# Fitting an antibody to a biotin/lipoyl-containing protein from Dokdonia

Target sequence: MSSPNIITFKCPPGMNADDSVTVDKLTITLNQKVKKGQLLAILSSGNYEVEITAESDGIITELLIEEDQILHRNDIMWKIKTINIAN

Starting antibody Fv: VH: QVQLVQSGAEVKKPGASVKVSCKASGYTFTYQAIHWVRQAPGQGLEWMGTIKLFTGKTNYAQKFQGRVSMTRDTSTSTVYMELSSLRYEDTAVYYCARLYGKIPSSSDGTIKEFIDYWGQGTLVTVSS VL: QSVLTQPASVSGSPGQSITISCTGTSSDVFRYNYVSWYQQHPGKAPKLMIYEFSKRPSGVSSRFSGSKSGNTASLTISGLQAEDEADYYCFSLISSTTEVFGGGTKLTVL

Predicted complex (target, then binder):
């Protein structure tokens, strides 16, 4: 049996550490259940687009961003409460 | 295995347009951006621009702004580069090149950027 | 002329070491820390040899190494072999969206 914990996801650096990062797509909503590997967002900076996926099963307990928002490194994007999912 | 397979050689007249295709296989097409790079006979490599494949957004080298268009078709895993108003100096081999990029899921990660796979090249000859 | 300057040619004998330079035209050209090096044999597509100034991808000989000092990135090839004869290009991001190749260096193995 494992205890739940809260994982905070912060905006990664752009191509330059000071560059902005844009939320090109946001696929989650507040209180949504997510599975490990599920797509959460697509971010872009410069010539890169990257997929951000869930590292664990959980529930989106805070969602602090919206699609097309411009972010910078370390901006808090969401929080996930991890859960022990029975088979 | 990753492959980038380009369309065949083309001969065009000055003032025409050319559209080169690049079909990707062996990986998830939308995960990696594609550079287009050309090389005139006996000359060096020249970056033309980049297309981000999930959204289709592009960044072009200033030299080609207004003459180049890069598009993709996600259903066929194919990228296209179209160069218009062709001149004799546009004679070159045109390469598509996969940009390797990986963003970790944490704020202390870094973006790694390099070209890990190249298409075989497409010769475009502009002659009268 | 490229923002990244390489010597047009370099040469060496089998077994020797050689260094190919890639020098930016201003003091901040490498601020993004994204220099990679590509080898191209005649009639072939380029091949990645070094990324992030000094990192070597899997499958590339340890005879290839890279470094940076100030505005200059360097590719060093030790134990020179005949098959190392090729053109070599540095490649860098020079703004948030603009990428550039160096002019290229022809390596001749004598």
């Amino acid at each position: 049996m494992s205890s739940p914990n809260i994982i905070t996801f912060k905006c990664p650096p752009g191509m330059n550490a000071d560059d902005s990062v844009t939320v090109d797509k946001l696929t989650i909503t507040l209180n949504q259940k997510v599975k490990k590997g599920q797509l959460l967002a697509i971010l872009s900076s410069g010539n890169y687009e990257v997929e951000i996926t869930a590292e664990s099963d959980g529930i989106i307990t805070e969602l602090l961003i919206e699609e097309d928002q411009i972010l910078h490194r370390n901006d808090i994007m969401w929080k996930i409460k991890t859960i022990n999912i029975a088979n | 295995q990753v492959q980038l397979v380009q369309s065949g050689a083309e001969v065009k007249k000055p003032g025409a347009s050319v559209k080169v295709s690049c079909k990707a296989s062996g990986y998830t097409f939308t995960y990696q951006a594609i550079h287009w790079v050309r090389q005139a006979p006996g000359q060096g490599l020249e970056w033309m621009g980049t297309i981000k494949l999930f959204t289709g957004k592009t960044n072009y080298a200033q030299k080609f702004q207004g003459r180049v268009s890069m598009t993709r078709d996600t259903s066929t895993s194919t990228v296209y580069m179209e160069l218009s108003s062709l001149r004799y100096e546009d004679t070159a081999v045109y390469y598509c090149a996969r940009l390797y990029g990986k963003i970790p899921s944490s704020s202390d990660g870094t973006i790694k950027e390099f070209i890990d796979y190249w298409g075989q090249g497409t010769l475009v000859t502009v002659s009268s | 002329q490229s923002v990244l300057t390489q010597p047009a040619s370099v040469s060496g004998s089998p077994g020797q070491s050689i260094t190919i330079s890639c020098t930016g035209t201003s003091s901040d050209v490498f601020r993004y820390n994204y220099v990679s090096w590509y080898q191209q044999h005649p009639g072939k597509a380029p091949k990645l040899m070094i990324y992030e100034f000094s990192k070597r991808p899997s499958g590339v000989s340890s005879r290839f190494s890279g470094s940076k000092s100030g505005n200059t990135a360097s590719l060093t090839i030790s134990g020179l072999q005949a098959e190392d004869e090729a053109d070599y290009y540095c490649f860098s991001l020079i703004s948030s969206t603009t990428e550039v190749f160096g002019g290229g260096t022809k390596l001749t193995v004598l």

The site centers on the target's Gly46–Glu51 stretch, which the heavy-chain loops meet with hydrogen bonds and packing. Nearby lie the target's acidic Asp24 and a loop carrying Pro12 and Met15.

All structures and binding effects here are computed, not measured. Numbering is sequential along each chain, and each step is compared with the parent sequence, the best design so far.

## Step 1: Heavy-chain T50P/Y100Q

Q: Does T50P/Y100Q compromise binding?

A: Yes, predicted binding suffers. In the parent, heavy-chain Thr50 rests against target Asn47, and the Tyr100 backbone hydrogen-bonds to target Tyr48. The variant finds no reliable placement. Proline may distort the backbone, but either swap could be responsible.

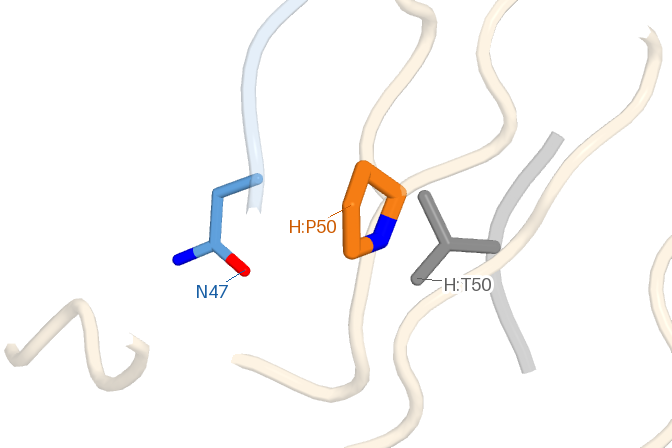
Heavy-chain T50P beside target Asn47, with the old side chain gray, the new one orange and target residues blue. Throughout, dashed lines are the polar contacts of just the one model drawn; the discussion ignores those that don't recur across predictions.

## Step 2: Heavy-chain G101A/I103V

Q: Does G101A/I103V loosen the hold on the target?

A: No, the modelled hold becomes firmer. Heavy-chain Gly101 only grazes target Tyr48, whereas alanine's methyl group packs against it. Val103, smaller than isoleucine, keeps target Pro12 and Val50 but releases Ile52. Compact nonpolar groups may suit this surface, though neither swap is tested alone. Both carry forward.

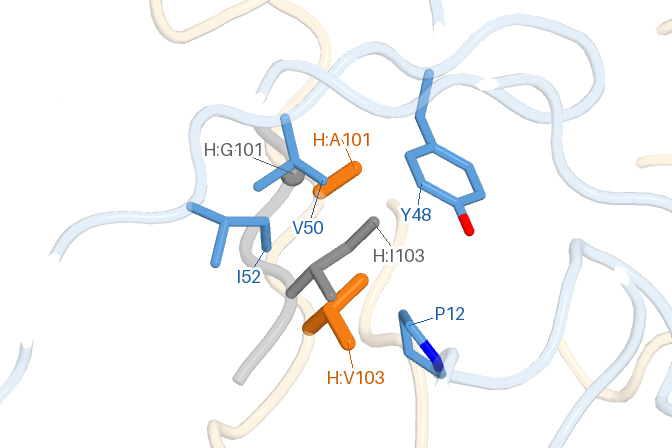
Heavy-chain G101A/I103V with target Pro12, Tyr48, Val50 and Ile52.

## Step 3: Heavy-chain Y31H/T55R and light-chain Y32L

Q: Do these swaps give the target a stronger partner?

A: No, a roughly equivalent one is predicted. Heavy-chain His31 keeps tyrosine's hydrogen bond to target Glu51. Arg55 trades threonine's bonds to target Glu49 for salt bridges with Asp24 and Asp68. Light-chain Leu32 loses tyrosine's contact with target Asn16. Gains and losses may cancel, and the parent stays.

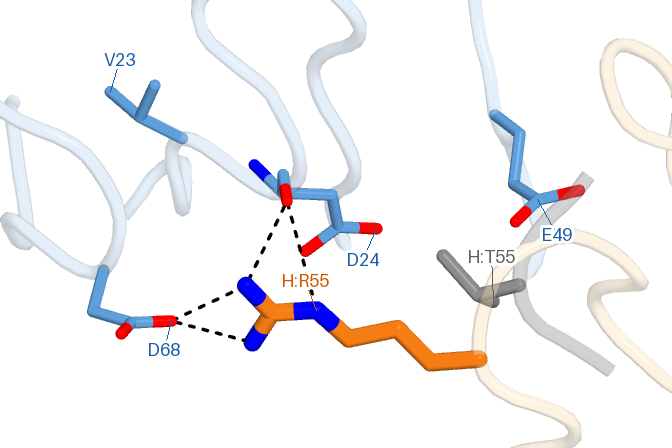
Heavy-chain T55R with target Asp24, Glu49 and Asp68.

## Step 4: Heavy-chain L53F/T55V

Q: Would L53F/T55V be worth keeping?

A: Not especially; computed binding barely changes. Both heavy-chain positions still hydrogen-bond to target Glu49 through their backbones. Valine lacks threonine's hydroxyl and loses its side-chain bond to Glu49, which therefore seems dispensable. Neither swap is kept.

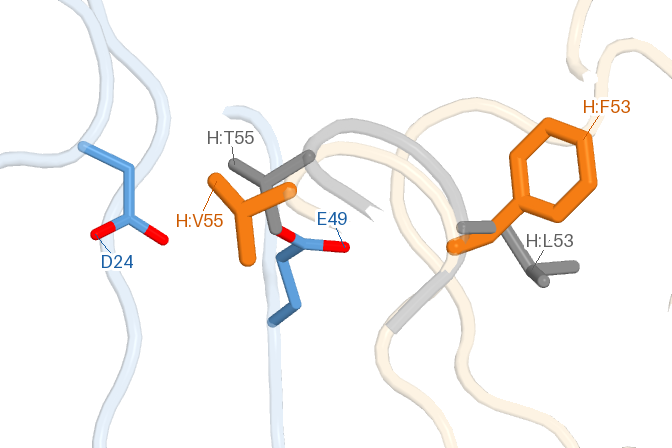
Heavy-chain L53F/T55V with target Asp24 and Glu49.

## Step 5: Heavy-chain N59Q

Q: N59Q: good idea or bad idea?

A: Bad idea; predicted affinity drops sharply. Heavy-chain Asn59 hydrogen-bonds to target Asn47 and the Gly46 backbone. Glutamine offers the same amide one carbon farther out, yet no dependable complex emerges. This spot probably demands an exact reach.

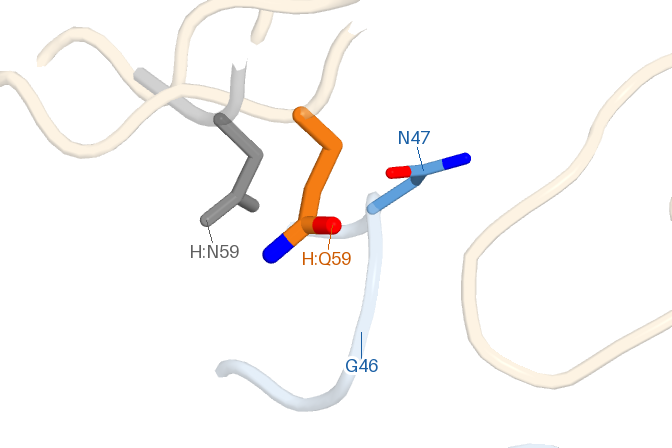
Heavy-chain N59Q with target Gly46 and Asn47.

## Step 6: Heavy-chain K102Y

Q: Should we expect K102Y to improve the binder?

A: Yes, improvement is expected. Heavy-chain Lys102 has no consistent target contact, and tyrosine merely brushes target Val50. The benefit may be indirect: heavy-chain Ile111 gains packing against target Pro12 and a backbone bond to Pro13, while Leu99 meets target Tyr48. Tyr102 joins the parent sequence.

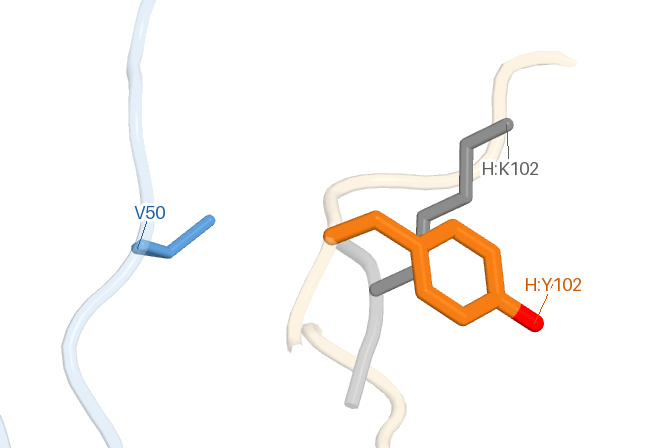
Heavy-chain K102Y beside target Val50.

## Step 7: Heavy-chain F54D/V103F

Q: Is binding compromised by F54D/V103F?

A: Yes, severely, in the prediction. Heavy-chain Phe54 lies against target Asp24, Lys25 and Ile42, and Val103 against Pro12. The variant has no trustworthy docked position. Aspartate replaces a ring with negative charge near acidic residues, while phenylalanine may crowd position 103; their effects cannot be separated.

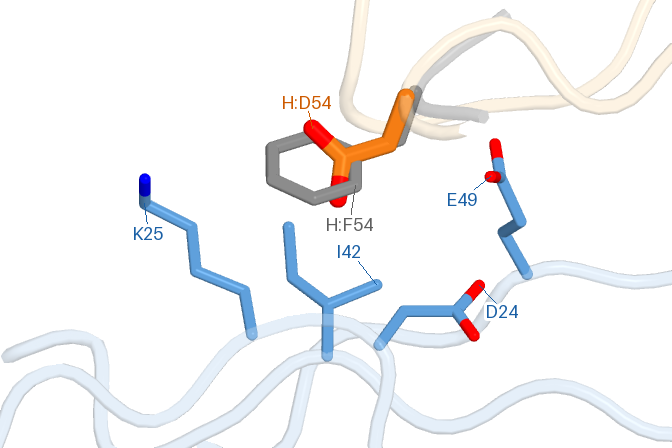
Heavy-chain F54D with target Asp24, Lys25, Ile42 and Glu49.

## Step 8: Heavy-chain D108V/T110F and light-chain L93D

Q: Do these swaps reduce the antibody's hold?

A: Yes, the predicted hold is reduced. Heavy-chain Val108 loses aspartate's faint contact with target Pro13, and Phe110 keeps Pro13 but loses threonine's contact with Met15. Light-chain Asp93 still meets target Met15, putting charge where leucine offers a nonpolar match. Poorer packing around that methionine is a plausible cause.

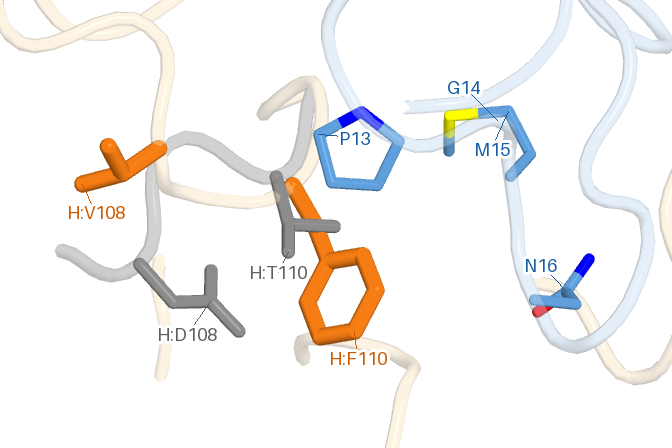
Heavy-chain D108V/T110F with target Pro13 and Met15.

## Step 9: Heavy-chain Y31K/T50Q

Q: Does Y31K/T50Q make a stronger partner?

A: No, a much weaker one is predicted. Heavy-chain Tyr31 covers target Leu39, Ile42 and Glu51; lysine retains only Glu51. Gln50 touches target Asn47 as threonine does, but heavy-chain Asn59 loses its bond to target Gly46. Lost ring packing, crowding near Asn47, or both could be responsible.

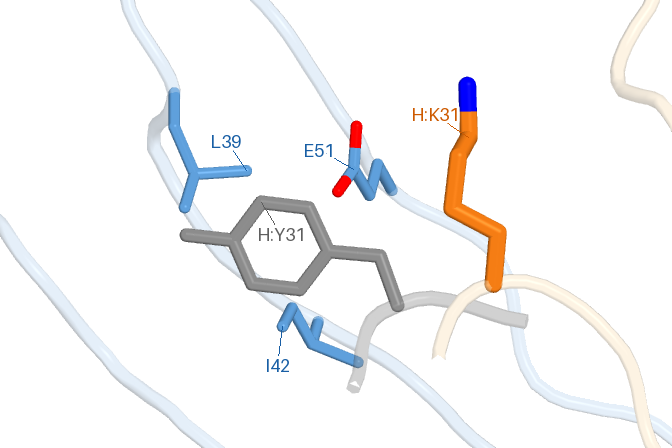
Heavy-chain Y31K with target Leu39, Ile42 and Glu51.

## Step 10: Heavy-chain T55R

Q: Is T55R worth adopting on its own?

A: Not especially; modelled binding hardly moves. Heavy-chain Arg55 bridges to target Asp24 and Asp68 and bonds to the Asp24 backbone, but gives up threonine's backbone bond to Glu49. The new charge pairs may only repay that loss and the cost of shedding water. The parent stays.

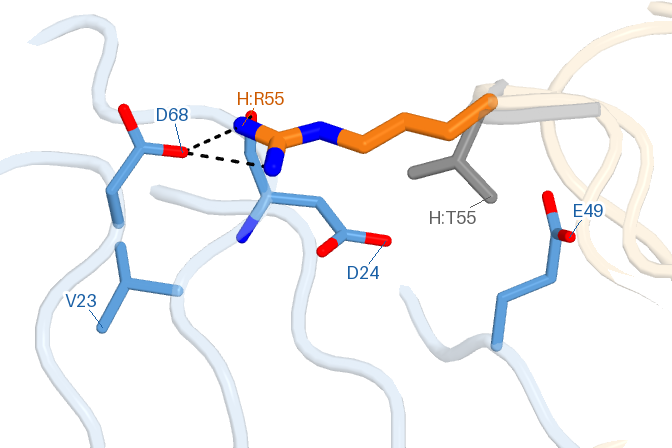
Heavy-chain T55R with target Asp24, Glu49 and Asp68.

## Step 11: Heavy-chain L99P

Q: Is L99P a good idea or a bad one?

A: Neither, really; predicted binding holds steady. Proline keeps leucine's contact with target Tyr48 but drops Asn47. Heavy-chain His35 and Lys52 gain hydrogen bonds to target Tyr48 and Ser44, respectively, perhaps offsetting the lost bond between heavy-chain Asn59 and target Gly46. Leu99 stays.

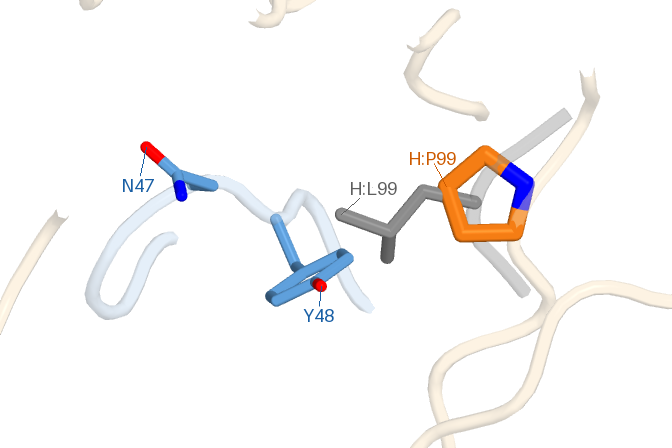
Heavy-chain L99P with target Asn47 and Tyr48.

## Step 12: Heavy-chain T55Y/V103W

Q: Should we expect improvement from T55Y/V103W?

A: No, expect a decline. Heavy-chain Tyr55 exchanges threonine's bond to target Glu49 for one to the Asp24 backbone. Trp103 reaches beyond target Pro12 to Leu43, Val50 and the Pro13 backbone, but heavy-chain Ile111 loses Pro12 and Pro13. Since position 55 tolerates other swaps, the bulky tryptophan is the likelier cause.

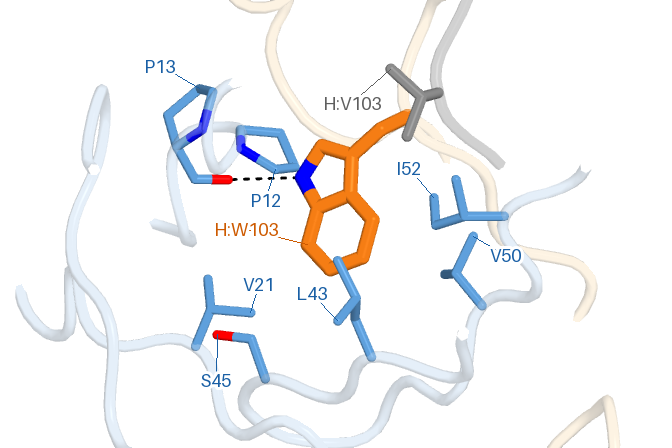
Heavy-chain V103W with target Pro12, Pro13, Leu43 and Val50.

## Step 13: Light-chain E99D

Q: Does E99D compromise binding?

A: Yes, computed binding weakens. Aspartate preserves glutamate's hydrogen bond to target Asn47, but light-chain Tyr32 and Thr97 lose their packing against target Asn16 and Gly46, respectively. The shorter side chain may keep its bond only by shifting the interface.

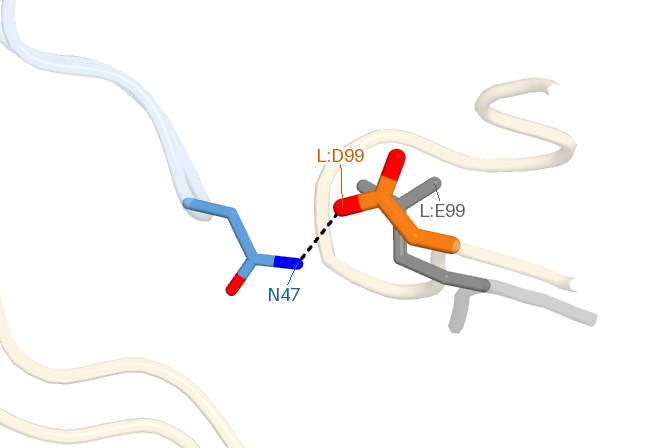
Light-chain E99D beside target Asn47.

## Step 14: Heavy-chain T55R/G109P/T110H

Q: Does T55R/G109P/T110H weaken the hold?

A: No, the predicted hold tightens. Heavy-chain Arg55 again pairs with target Asp24 and Asp68. Pro109, like glycine, only skims the target near Pro12, and His110 gives up most of threonine's packing on target Pro13 and Met15. T55R alone is neutral, so the gain appears to need one or both of the other swaps. Their light contacts don't explain it, though proline may stiffen the loop. All three carry forward.

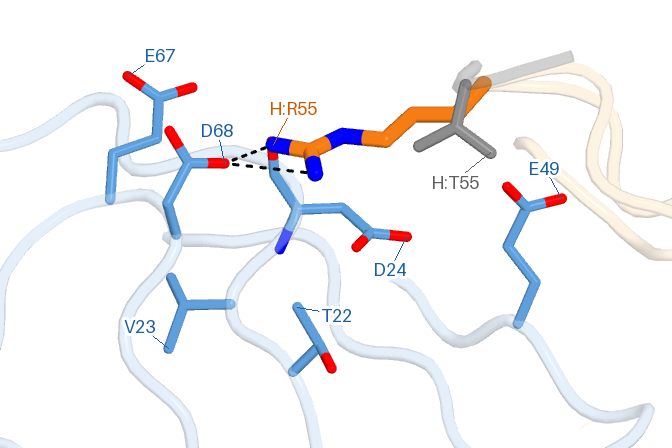
Heavy-chain T55R with target Asp24, Glu49 and Asp68.

## Step 15: Heavy-chain F54W and light-chain L93F

Q: Do these swaps offer the target a stronger partner?

A: No, a far weaker one is predicted. Heavy-chain Trp54 keeps phenylalanine's contacts and adds a bond to the target's Asp24 backbone. Light-chain Phe93 meets target Met15 as leucine does. However, heavy-chain Tyr31 loses packing against target Glu49 and a backbone bond to Glu51. Added bulk may displace neighbors, though the contacts hardly explain so large a drop.

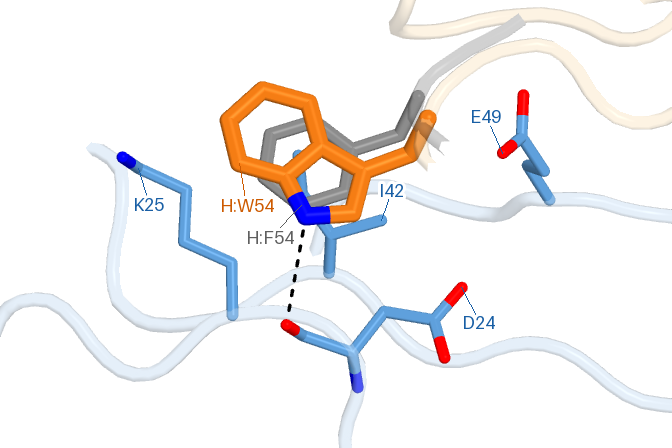
Heavy-chain F54W with target Asp24, Lys25, Ile42 and Glu49.

## What this target wants

The best design, from step 14, carries heavy-chain T55R/G101A/K102Y/I103V/G109P/T110H. It is predicted to bind far better than the start, with moderate confidence in its interface.

Final sequence: VH: QVQLVQSGAEVKKPGASVKVSCKASGYTFTYQAIHWVRQAPGQGLEWMGTIKLFRGKTNYAQKFQGRVSMTRDTSTSTVYMELSSLRYEDTAVYYCARLYAYVPSSSDPHIKEFIDYWGQGTLVTVSS VL: QSVLTQPASVSGSPGQSITISCTGTSSDVFRYNYVSWYQQHPGKAPKLMIYEFSKRPSGVSSRFSGSKSGNTASLTISGLQAEDEADYYCFSLISSTTEVFGGGTKLTVL

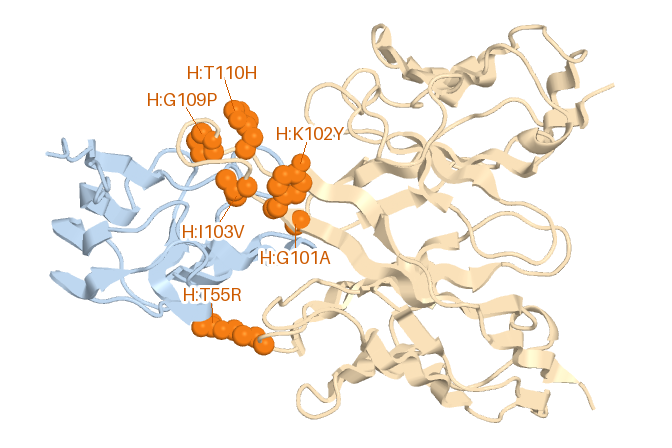
The final complex, with the target pale blue, the antibody pale orange and changed side chains as orange spheres.

Around target Gly46 and Asn47, the predictions favor polar side chains of just the right length: heavy-chain Asn59 and light-chain Glu99. In the heavy-chain loop over target Pro12 and Val50, they favor compact Ala101 and Val103, with tyrosine at 102. Heavy-chain Arg55 complements the target's acidic patch and helps only in company, if at all, alongside Pro109 and His110.

Evidence from combined swaps also favors keeping heavy-chain Tyr31 and Phe54 against target Ile42, small heavy-chain Thr50 beside Asn47, and nonpolar light-chain Leu93 on Met15. The predictions argue against large rings at heavy-chain 103, charge or extra bulk at heavy-chain 54 and light-chain 93, and resizing the side chains that hydrogen-bond to Asn47.